The target was a DUF1320 domain-containing protein from Alphaproteobacteria, or possibly one domain of it. The site comprised a short stretch of helix and the adjoining loops, and the binder was an 88-residue miniprotein. All structures and outcomes below were computed, and no affinity was measured.

Target sequence: MAYADQSAMEKRFKDLELIELTNQDDPHAATVNAAELQVALDDASAEIDAMLGSRYPVPLNPAPAVIERLCCDIARYLLFSGKAPEEVQKRYDDAHKLLKRMATGDVALGSEVVANNTGPTFQAHPLAFNEKELFS

Starting binder: MRQLFSFPLRDLDGLLDQLVRMAERYAREEGYKEIIIEEAEHYPERGLIMVVAKLTDKDGNEDYLRLLAQYDPDEDAFVGNARLFTNR

The two are predicted to dock like this:
């Protein structure tokens, strides 16, 4: 089960972008190719599980809302067949950085997620995250 | 090849014609010898407009140009792009 579905992607990204990304070889497609999208979502979820599995029981259930967002950002990146635009690449890189910090315990996943061996909780802000740096 | 464009909602009846004319202009400017509009459709339940043009160059190669636009309520306009599909 992926951490996000087609509805989550459609709330976050423009429908025409998803149509284009999931139908890159078919100029006549006018709808999102659900099978292509699901592959990307499944692959993104597997990537999250691989990164978090050393610290948390995976798959996460329930998964915090932040995990859905990261799944969407990773899946969007994975749908590009070539070079992704800078903004897409940046979101992917930032998702990986955040997941890595969650796996090391530098950032907590929230009170509903129980880690296998919980260490001290760290704040995301100590690295001076800001919207400009994450999305430039 | 992607082009970003935007059309205000109040001109919806002419929007499809504008996309067709954009495709025709592209074909002329890029030196194609022939353009055939294969699809020009409006999907009102989704706010989506699609034009697909088959472009034939001087050597007989066939490319497809797709213009795809969708209503964006945040911009109160149709926003979209054009993409060229080629096998070269």
């Amino acid at each position: 089960m992926a951490y996000a579905d087609q509805s989550a992607m459609e709330k976050r990204f423009k429908d025409l972008e998803l149509i284009e990304l999931t139908n890159q070889d078919d100029p006549h497609a006018a709808t999102v190719n659900a099978a292509e999208l699901q592959v990307a979502l499944d692959d993104a979820s597997a990537e999250i599980d691989a990164m978090l599995g050393s610290r948390y029981p995976v798959p996460l259930n329930p998964a915090p809302a932040v995990i859905e967002r990261l799944c969407c950002d990773i899946a969007r990146y994975l749908l590009f067949s070539g070079k992704a635009p800078e903004e897409v690449q940046k979101r992917y890189d930032d998702a990986h950085k955040l997941l890595k910090r969650m796996a090391t315990g530098d950032v907590a996943l929230g009170s509903e997620v129980v880690a296998n061996n919980t260490g001290p909780t760290f704040q995301a802000h100590p690295l001076a995250f800001n919207e400009k740096e994450l999305f430039s | 090849m992607r082009q970003l464009f935007s059309f205000p909602l109040r001109d919806l009846d002419g929007l499809l014609d504008q996309l067709v004319r954009m495709a025709e202009r592209y074909a002329r400017e890029e030196g194609y010898k022939e353009i055939i509009i294969e699809e020009a459709e409006h999907y009102p339940e989704r706010g989506l407009i699609m034009v697909v043009a088959k472009l034939t160059d001087k050597d007989g190669n066939e490319d497809y140009l797709r213009l795809l636009a969708q209503y964006d309520p945040d911009e109160d306009a149709f926003v979209g792009n054009a993409r060229l599909f080629t096998n070269r």

The binder's strands lay against target residues Lys14 to Thr31, which included the acidic Asp15 and Glu20, the hydrophobic Leu16 and Ile19, and a loop bearing Pro27 and His28. Each mutant was built on and compared with the template, the best design up to that point, beginning with the starting binder.

D74Q with F85L made predicted binding much weaker. In the template, the binder's Asp74 only grazed target Lys14, whereas Phe85 rested on target Asp25, Asp26 and Pro27. The mutant gave no reliable model of the complex. Loss of the broad aromatic ring was the likelier cause, though the mutations were not separated.

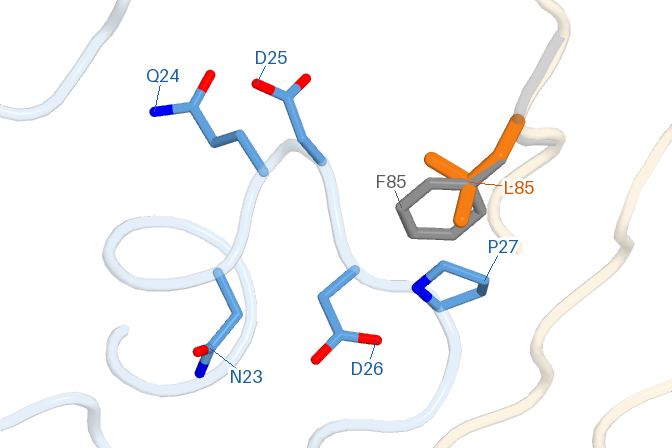
F85L laid onto the template's pose near target Asp25, Asp26 and Pro27, with the old side chain gray, the new one orange and target residues blue. Throughout, dashed lines are the polar contacts of just the one model drawn; only those that persist from model to model count as bonds in the text.

Predicted binding dropped with Q70H. The binder's Gln70, on the fourth strand, had hydrogen-bonded to target Asp15 and the backbone of Leu16. The mutant could not be placed with confidence, perhaps because a rigid imidazole could not follow the path of the flexible glutamine.

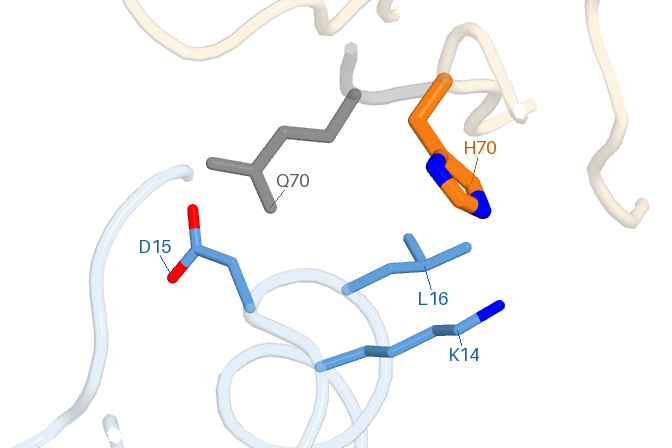
Q70H beside target Lys14, Asp15 and Leu16.

When R2K, Y43W and Q70E were made together, predicted recognition of the target improved. The binder shifted, and Lys2 lacked the salt bridge that Arg2 had made to target Glu20. Trp43 lay against target Ala30, as the tyrosine had. Glu70 packed on target Asp15 and Leu16 and hydrogen-bonded to both backbones, which may have offset the charge repulsion from Asp15. No single mutation could be credited, and this mutant became the template.

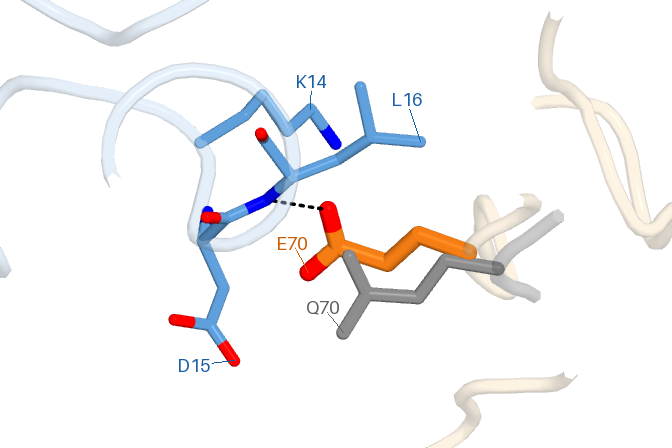
Q70E beside target Lys14, Asp15 and Leu16, with the old binder laid onto the new pose.

Carrying E29Q, the binder formed a predicted interaction that roughly matched the template's. The pose shifted, but neither side chain at this position in the binder's helix touched the target consistently, so the charge apparently mattered little. The template was kept.

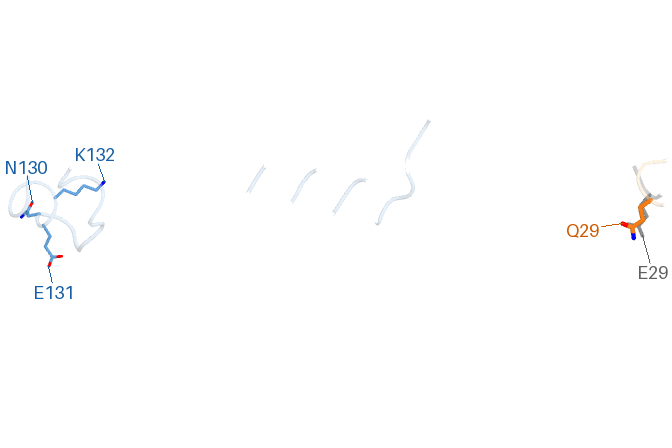
E29Q with target Asn130, Glu131 and Lys132.

E39N with N81E weakened predicted binding. The pose shifted, and the shorter Asn39 lost the packing of Glu39 against target His28. On the binder's fifth strand, Asn81 had hydrogen-bonded to target Glu20, whereas Glu81 set one negative charge beside another. Either change could have accounted for the decline.

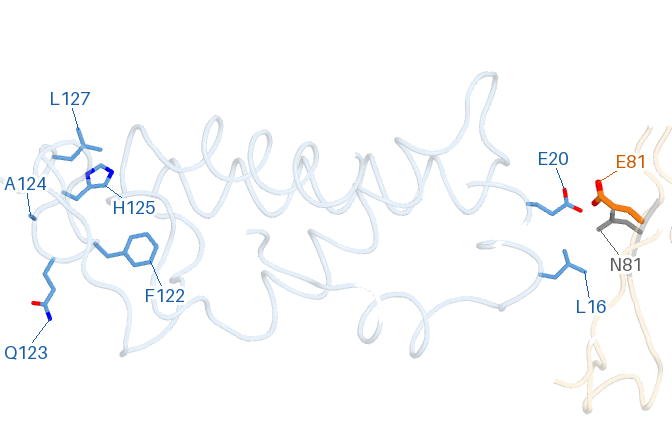
N81E with target residues including Leu16 and Glu20.

Given L4Y, E30D and F85L, computed binding fell sharply. Binder positions 4 and 30 had little or no contact before or after. Leu85 retained target Pro27 but no longer covered Asp25 and Asp26, which again pointed to the missing ring. The shifted pose let the binder's Arg66 hydrogen-bond to the target's Asp26 backbone, evidently too little compensation.

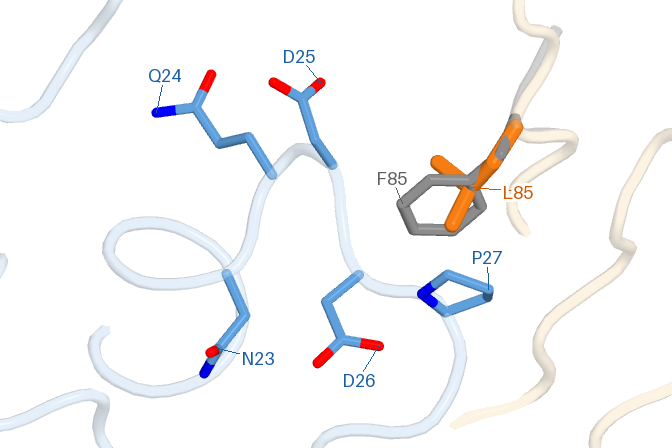
F85L beside the target loop from Asn23 to Pro27.

With M50F, Y64R and F85M, predicted recognition deteriorated greatly, and no dependable complex emerged. The binder's Met50 had packed on target Ala30, Tyr64 on Pro27 and His28, and Phe85 on Asp25 to Pro27. Two flat rings facing the loop gave way to flexible chains while position 50 grew bulkier, so the loop's seat was probably disturbed.

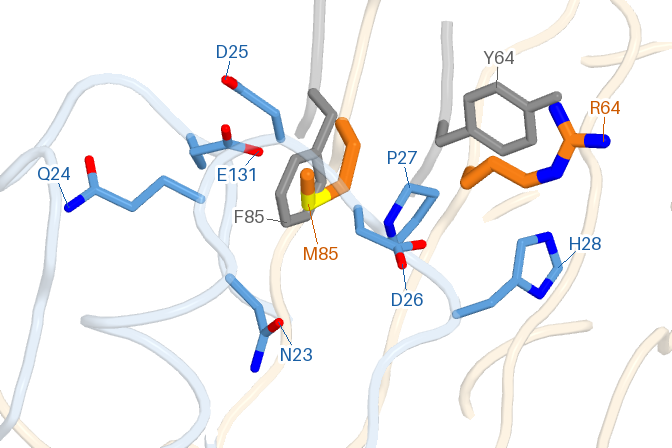
F85M and Y64R beside the target loop from Asn23 to His28.

The R66Q mutant formed a stronger predicted interaction than the template. Arg66, on the binder's fourth strand, had made a salt bridge to target Glu20 and packed on Pro27. In a shifted pose, Gln66 instead hydrogen-bonded to the backbones of target Pro27 and Ala29. Meanwhile the binder's Asn81 gained packing on Glu20, and Arg83 a hydrogen bond to its backbone. The smaller, neutral amide apparently allowed a fit worth more than the lost ion pair. This mutant became the template.

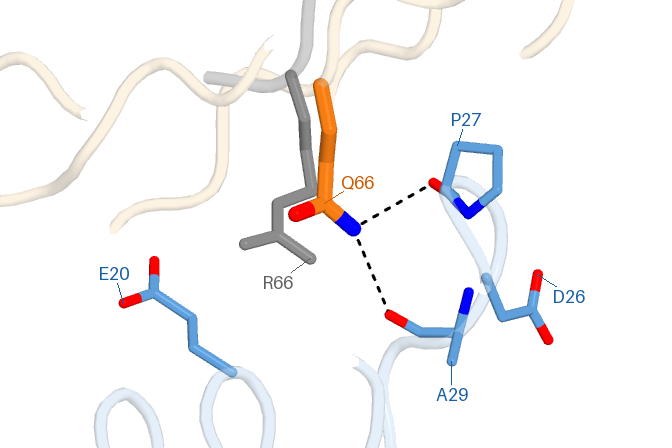
R66Q among target Glu20, Asp26, Pro27 and Ala29.

V52I, Y64F and F85I together made modelled binding far weaker. Ile52 and Phe64 still packed on target Pro27 and His28, but Ile85 lost the contacts of Phe85 with target Gln24 and Asp26. The binder's Glu39 also lost a hydrogen bond to His28, and Lys2 the salt bridge to Glu20 that it made in this template. Greasy side chains alone did not seem sufficient around this loop.

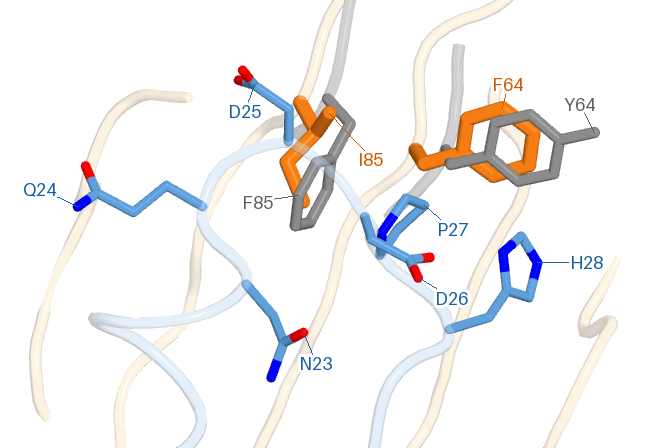
F85I and Y64F beside the target loop from Asn23 to His28.

Predicted binding dropped steeply with Q66V. The binder's Val66 packed on target Pro27 but, lacking a polar group, could not replace the glutamine's hydrogen bonds to the Pro27 and Ala29 backbones. This suggested that glutamine had contributed more than simply being smaller than arginine.

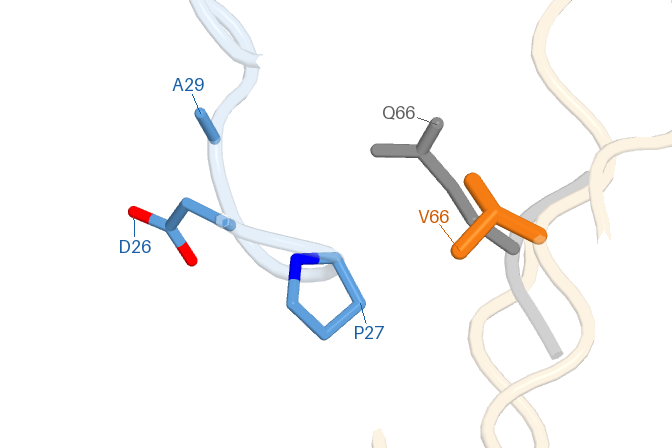
Q66V near target Asp26, Pro27 and Ala29.

Once R46Y, R83N and F85L were introduced, computed recognition deteriorated markedly. The binder gave up the salt bridge from Arg46 to target Asp15, the hydrogen bonds from Arg46 and Arg83 to the Ala30 and Glu20 backbones, and the packing of Phe85. It adopted a different pose, with Tyr46 against target Arg69, Leu70, Asp73 and Leu98, and Asn83 and Leu85 against Phe122. Too many anchors had presumably gone at once.

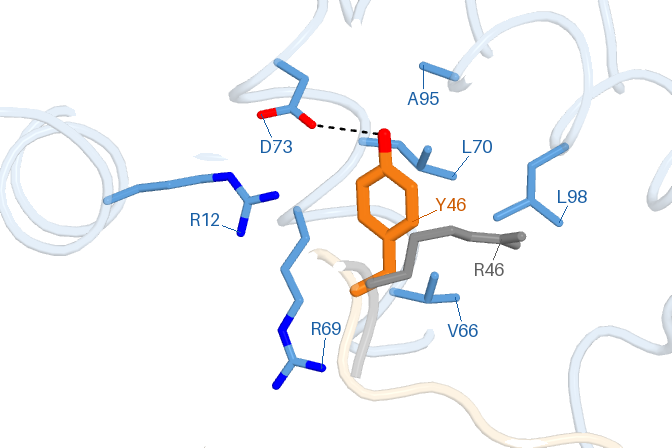
R46Y among target Arg69, Leu70, Asp73 and Leu98, with the old binder laid onto the new pose.

Carrying K2R, the binder had about the same predicted affinity as the template, which was retained. Arg2, on the first strand, did not keep the salt bridge from Lys2 to target Glu20, implying that this pair contributed little.

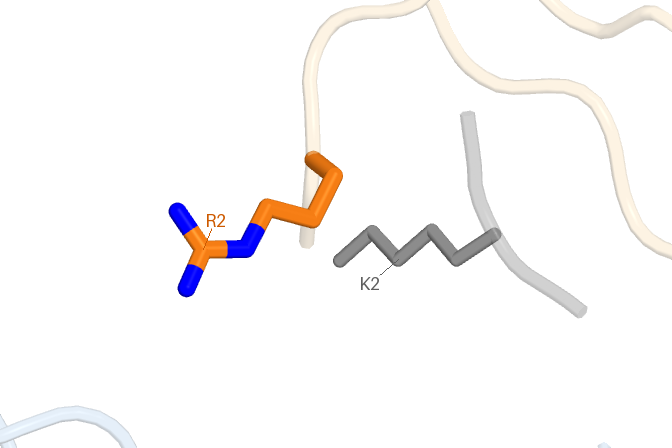
K2R with the old binder laid onto the new pose and no target residue close enough to draw.

V52L, L68H and A69L made predicted binding much weaker. Leu52 kept the packing on target Pro27 and His28, and Leu69 remained marginal. His68 still touched target Leu16 and added a hydrogen bond to Glu20. Elsewhere, hydrogen bonds were gained by the binder's Glu38 and Glu70 but lost by Glu39 and Gln66, and the Lys2 salt bridge disappeared. A polar ring may have suited Leu16 poorly, though the contacts identified no single cause.

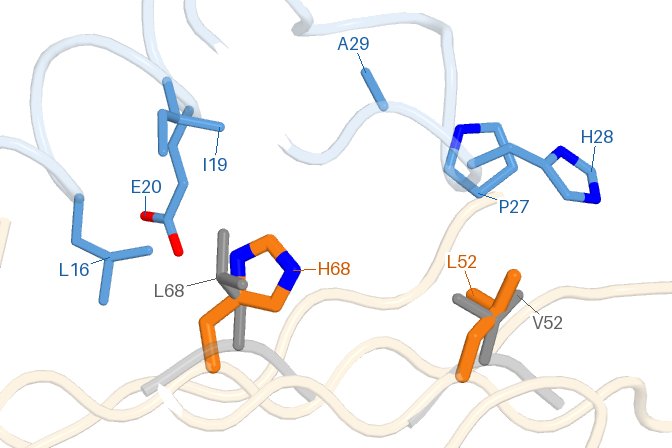
L68H and V52L near target Leu16, Ile19, Glu20, Pro27 and His28.

Modelled binding fell heavily with Y64Q, and no credible pose remained. The binder's Tyr64 had lain against target Pro27 and His28. Proline and histidine both pack well on aromatic faces, and this single mutation suggested that an amide was no substitute.

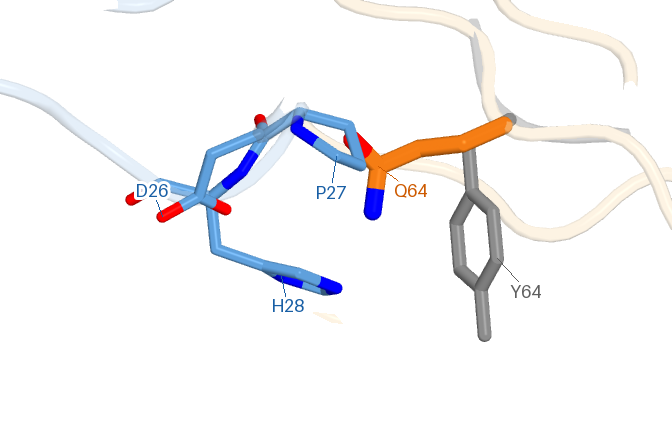
Y64Q laid onto the template's pose beside target Asp26, Pro27 and His28.

With E38S and A69R, predicted recognition worsened. Binder position 38 only brushed target His28 before and after, while Arg69 lost the alanine's slight contact with Leu16. The binder's Lys2 traded its salt bridge to target Glu20 for packing on Glu10. These small changes did not clearly explain the result.

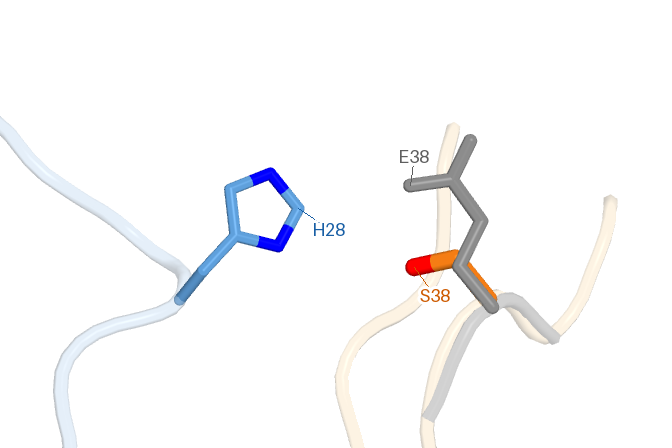
E38S near target His28.

The L68V mutant formed a far weaker predicted interaction than the template. Val68, on the binder's fourth strand, still touched target Leu16, but Gln66 lost its hydrogen bond to the Ala29 backbone. The shorter, branched side chain probably filled the space beside Leu16 less well.

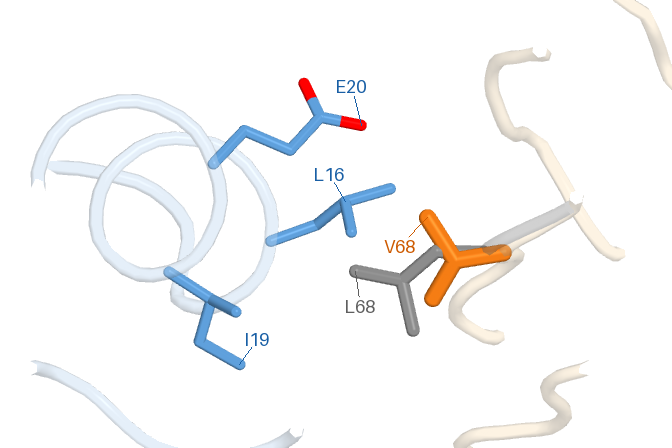
L68V beside target Leu16, Ile19 and Glu20.

L48E, A69L and E70Q greatly weakened predicted binding and left the binder without a reliable placement. Its Leu48 had lightly touched target Ile19 and Ala30, Ala69 had grazed Leu16, and Glu70 had engaged Asp15 and Leu16. Since glutamine at position 70 had supported a complex in the starting design, the new charge beside a nonpolar patch at position 48 was a plausible culprit.

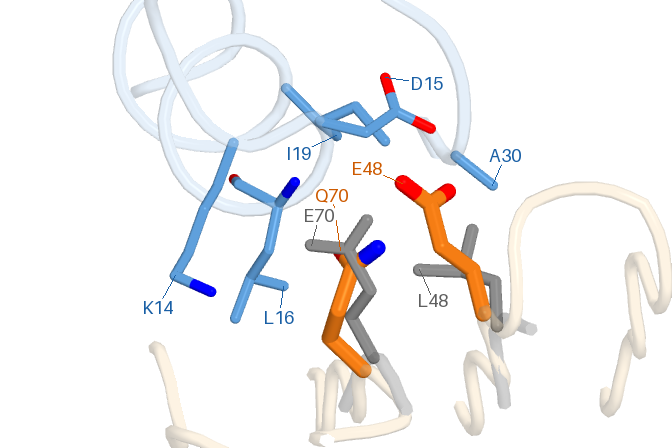
E70Q and L48E laid onto the template's pose near target Asp15, Leu16, Ile19 and Ala30.

Given E38P, E70Y and G80Q, predicted binding declined sharply, again with no trustworthy pose. The binder's Glu38 and Gly80 had only skimmed target His28 and Leu16, respectively. Proline could have distorted the second strand, glutamine could have crowded Leu16, and tyrosine removed the carboxylate that had bonded to the Leu16 backbone.

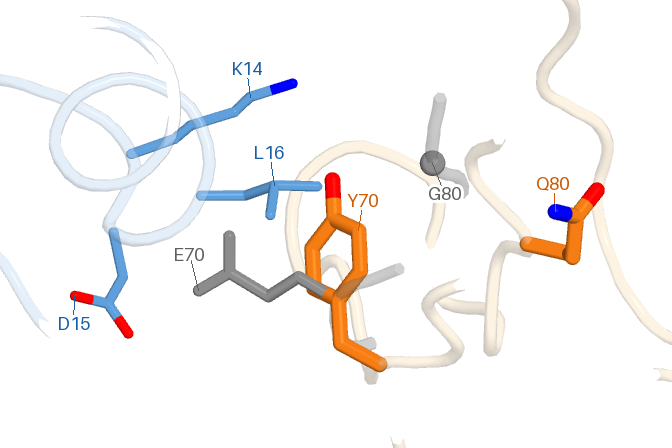
E70Y and G80Q near target Lys14, Asp15 and Leu16.

When D11N and L68M were made, predicted recognition improved. Binder position 11, in a loop, had no lasting contact in either form. Met68 reached target Ile19 as well as Leu16, and the binder's Met1 gained packing on Gln24, although the Lys2 salt bridge and the Gln66 bond to Ala29 were lost. Methionine's longer reach was a reasonable explanation, but it was not tested alone. This mutant became the template.

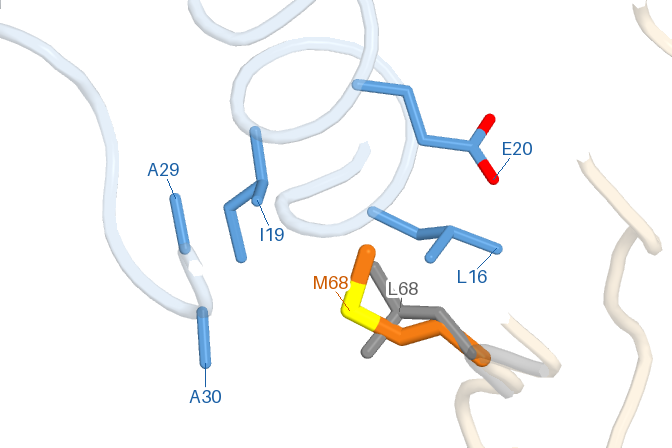
L68M among target Leu16, Ile19, Glu20, Ala29 and Ala30.

That design was the best overall. It carried R2K, D11N, Y43W, R66Q, L68M and Q70E, had a confidently modelled interface, and was predicted to bind far better than the starting binder.

Final binder: MKQLFSFPLRNLDGLLDQLVRMAERYAREEGYKEIIIEEAEHWPERGLIMVVAKLTDKDGNEDYLQLMAEYDPDEDAFVGNARLFTNR

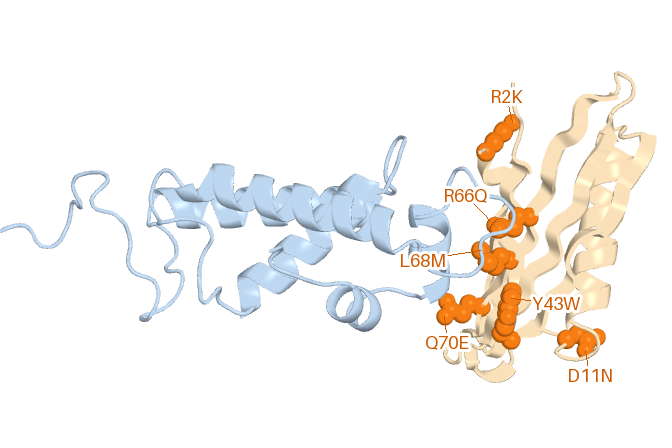
The final complex, with the target pale blue, the binder pale orange and the side chains that differ from the start as orange spheres.

Around the target's Pro27 loop, the predictions favored aromatic rings at binder positions 64 and 85 and a glutamine at 66 to hydrogen-bond to the backbone. Val52 and Glu39 met His28, while Trp43 and Met50 covered Ala30. Against the target's helix, the predictions favored a long hydrophobic side chain at 68 for Leu16 and Ile19, and glutamate, or originally glutamine, at 70 for the Leu16 backbone. Arg46 paired with target Asp15, Asp72 with Lys14, and Asn81 and Arg83 engaged Glu20, whereas the salt bridges to Glu20 from positions 2 and 66 appeared dispensable.

The clearest things to avoid were glutamine at 64, valine at 66 or 68, and histidine at 70. Replacing Phe85 or placing an acid at 48 or 81 was also disfavored, although these changes were seen only alongside other mutations.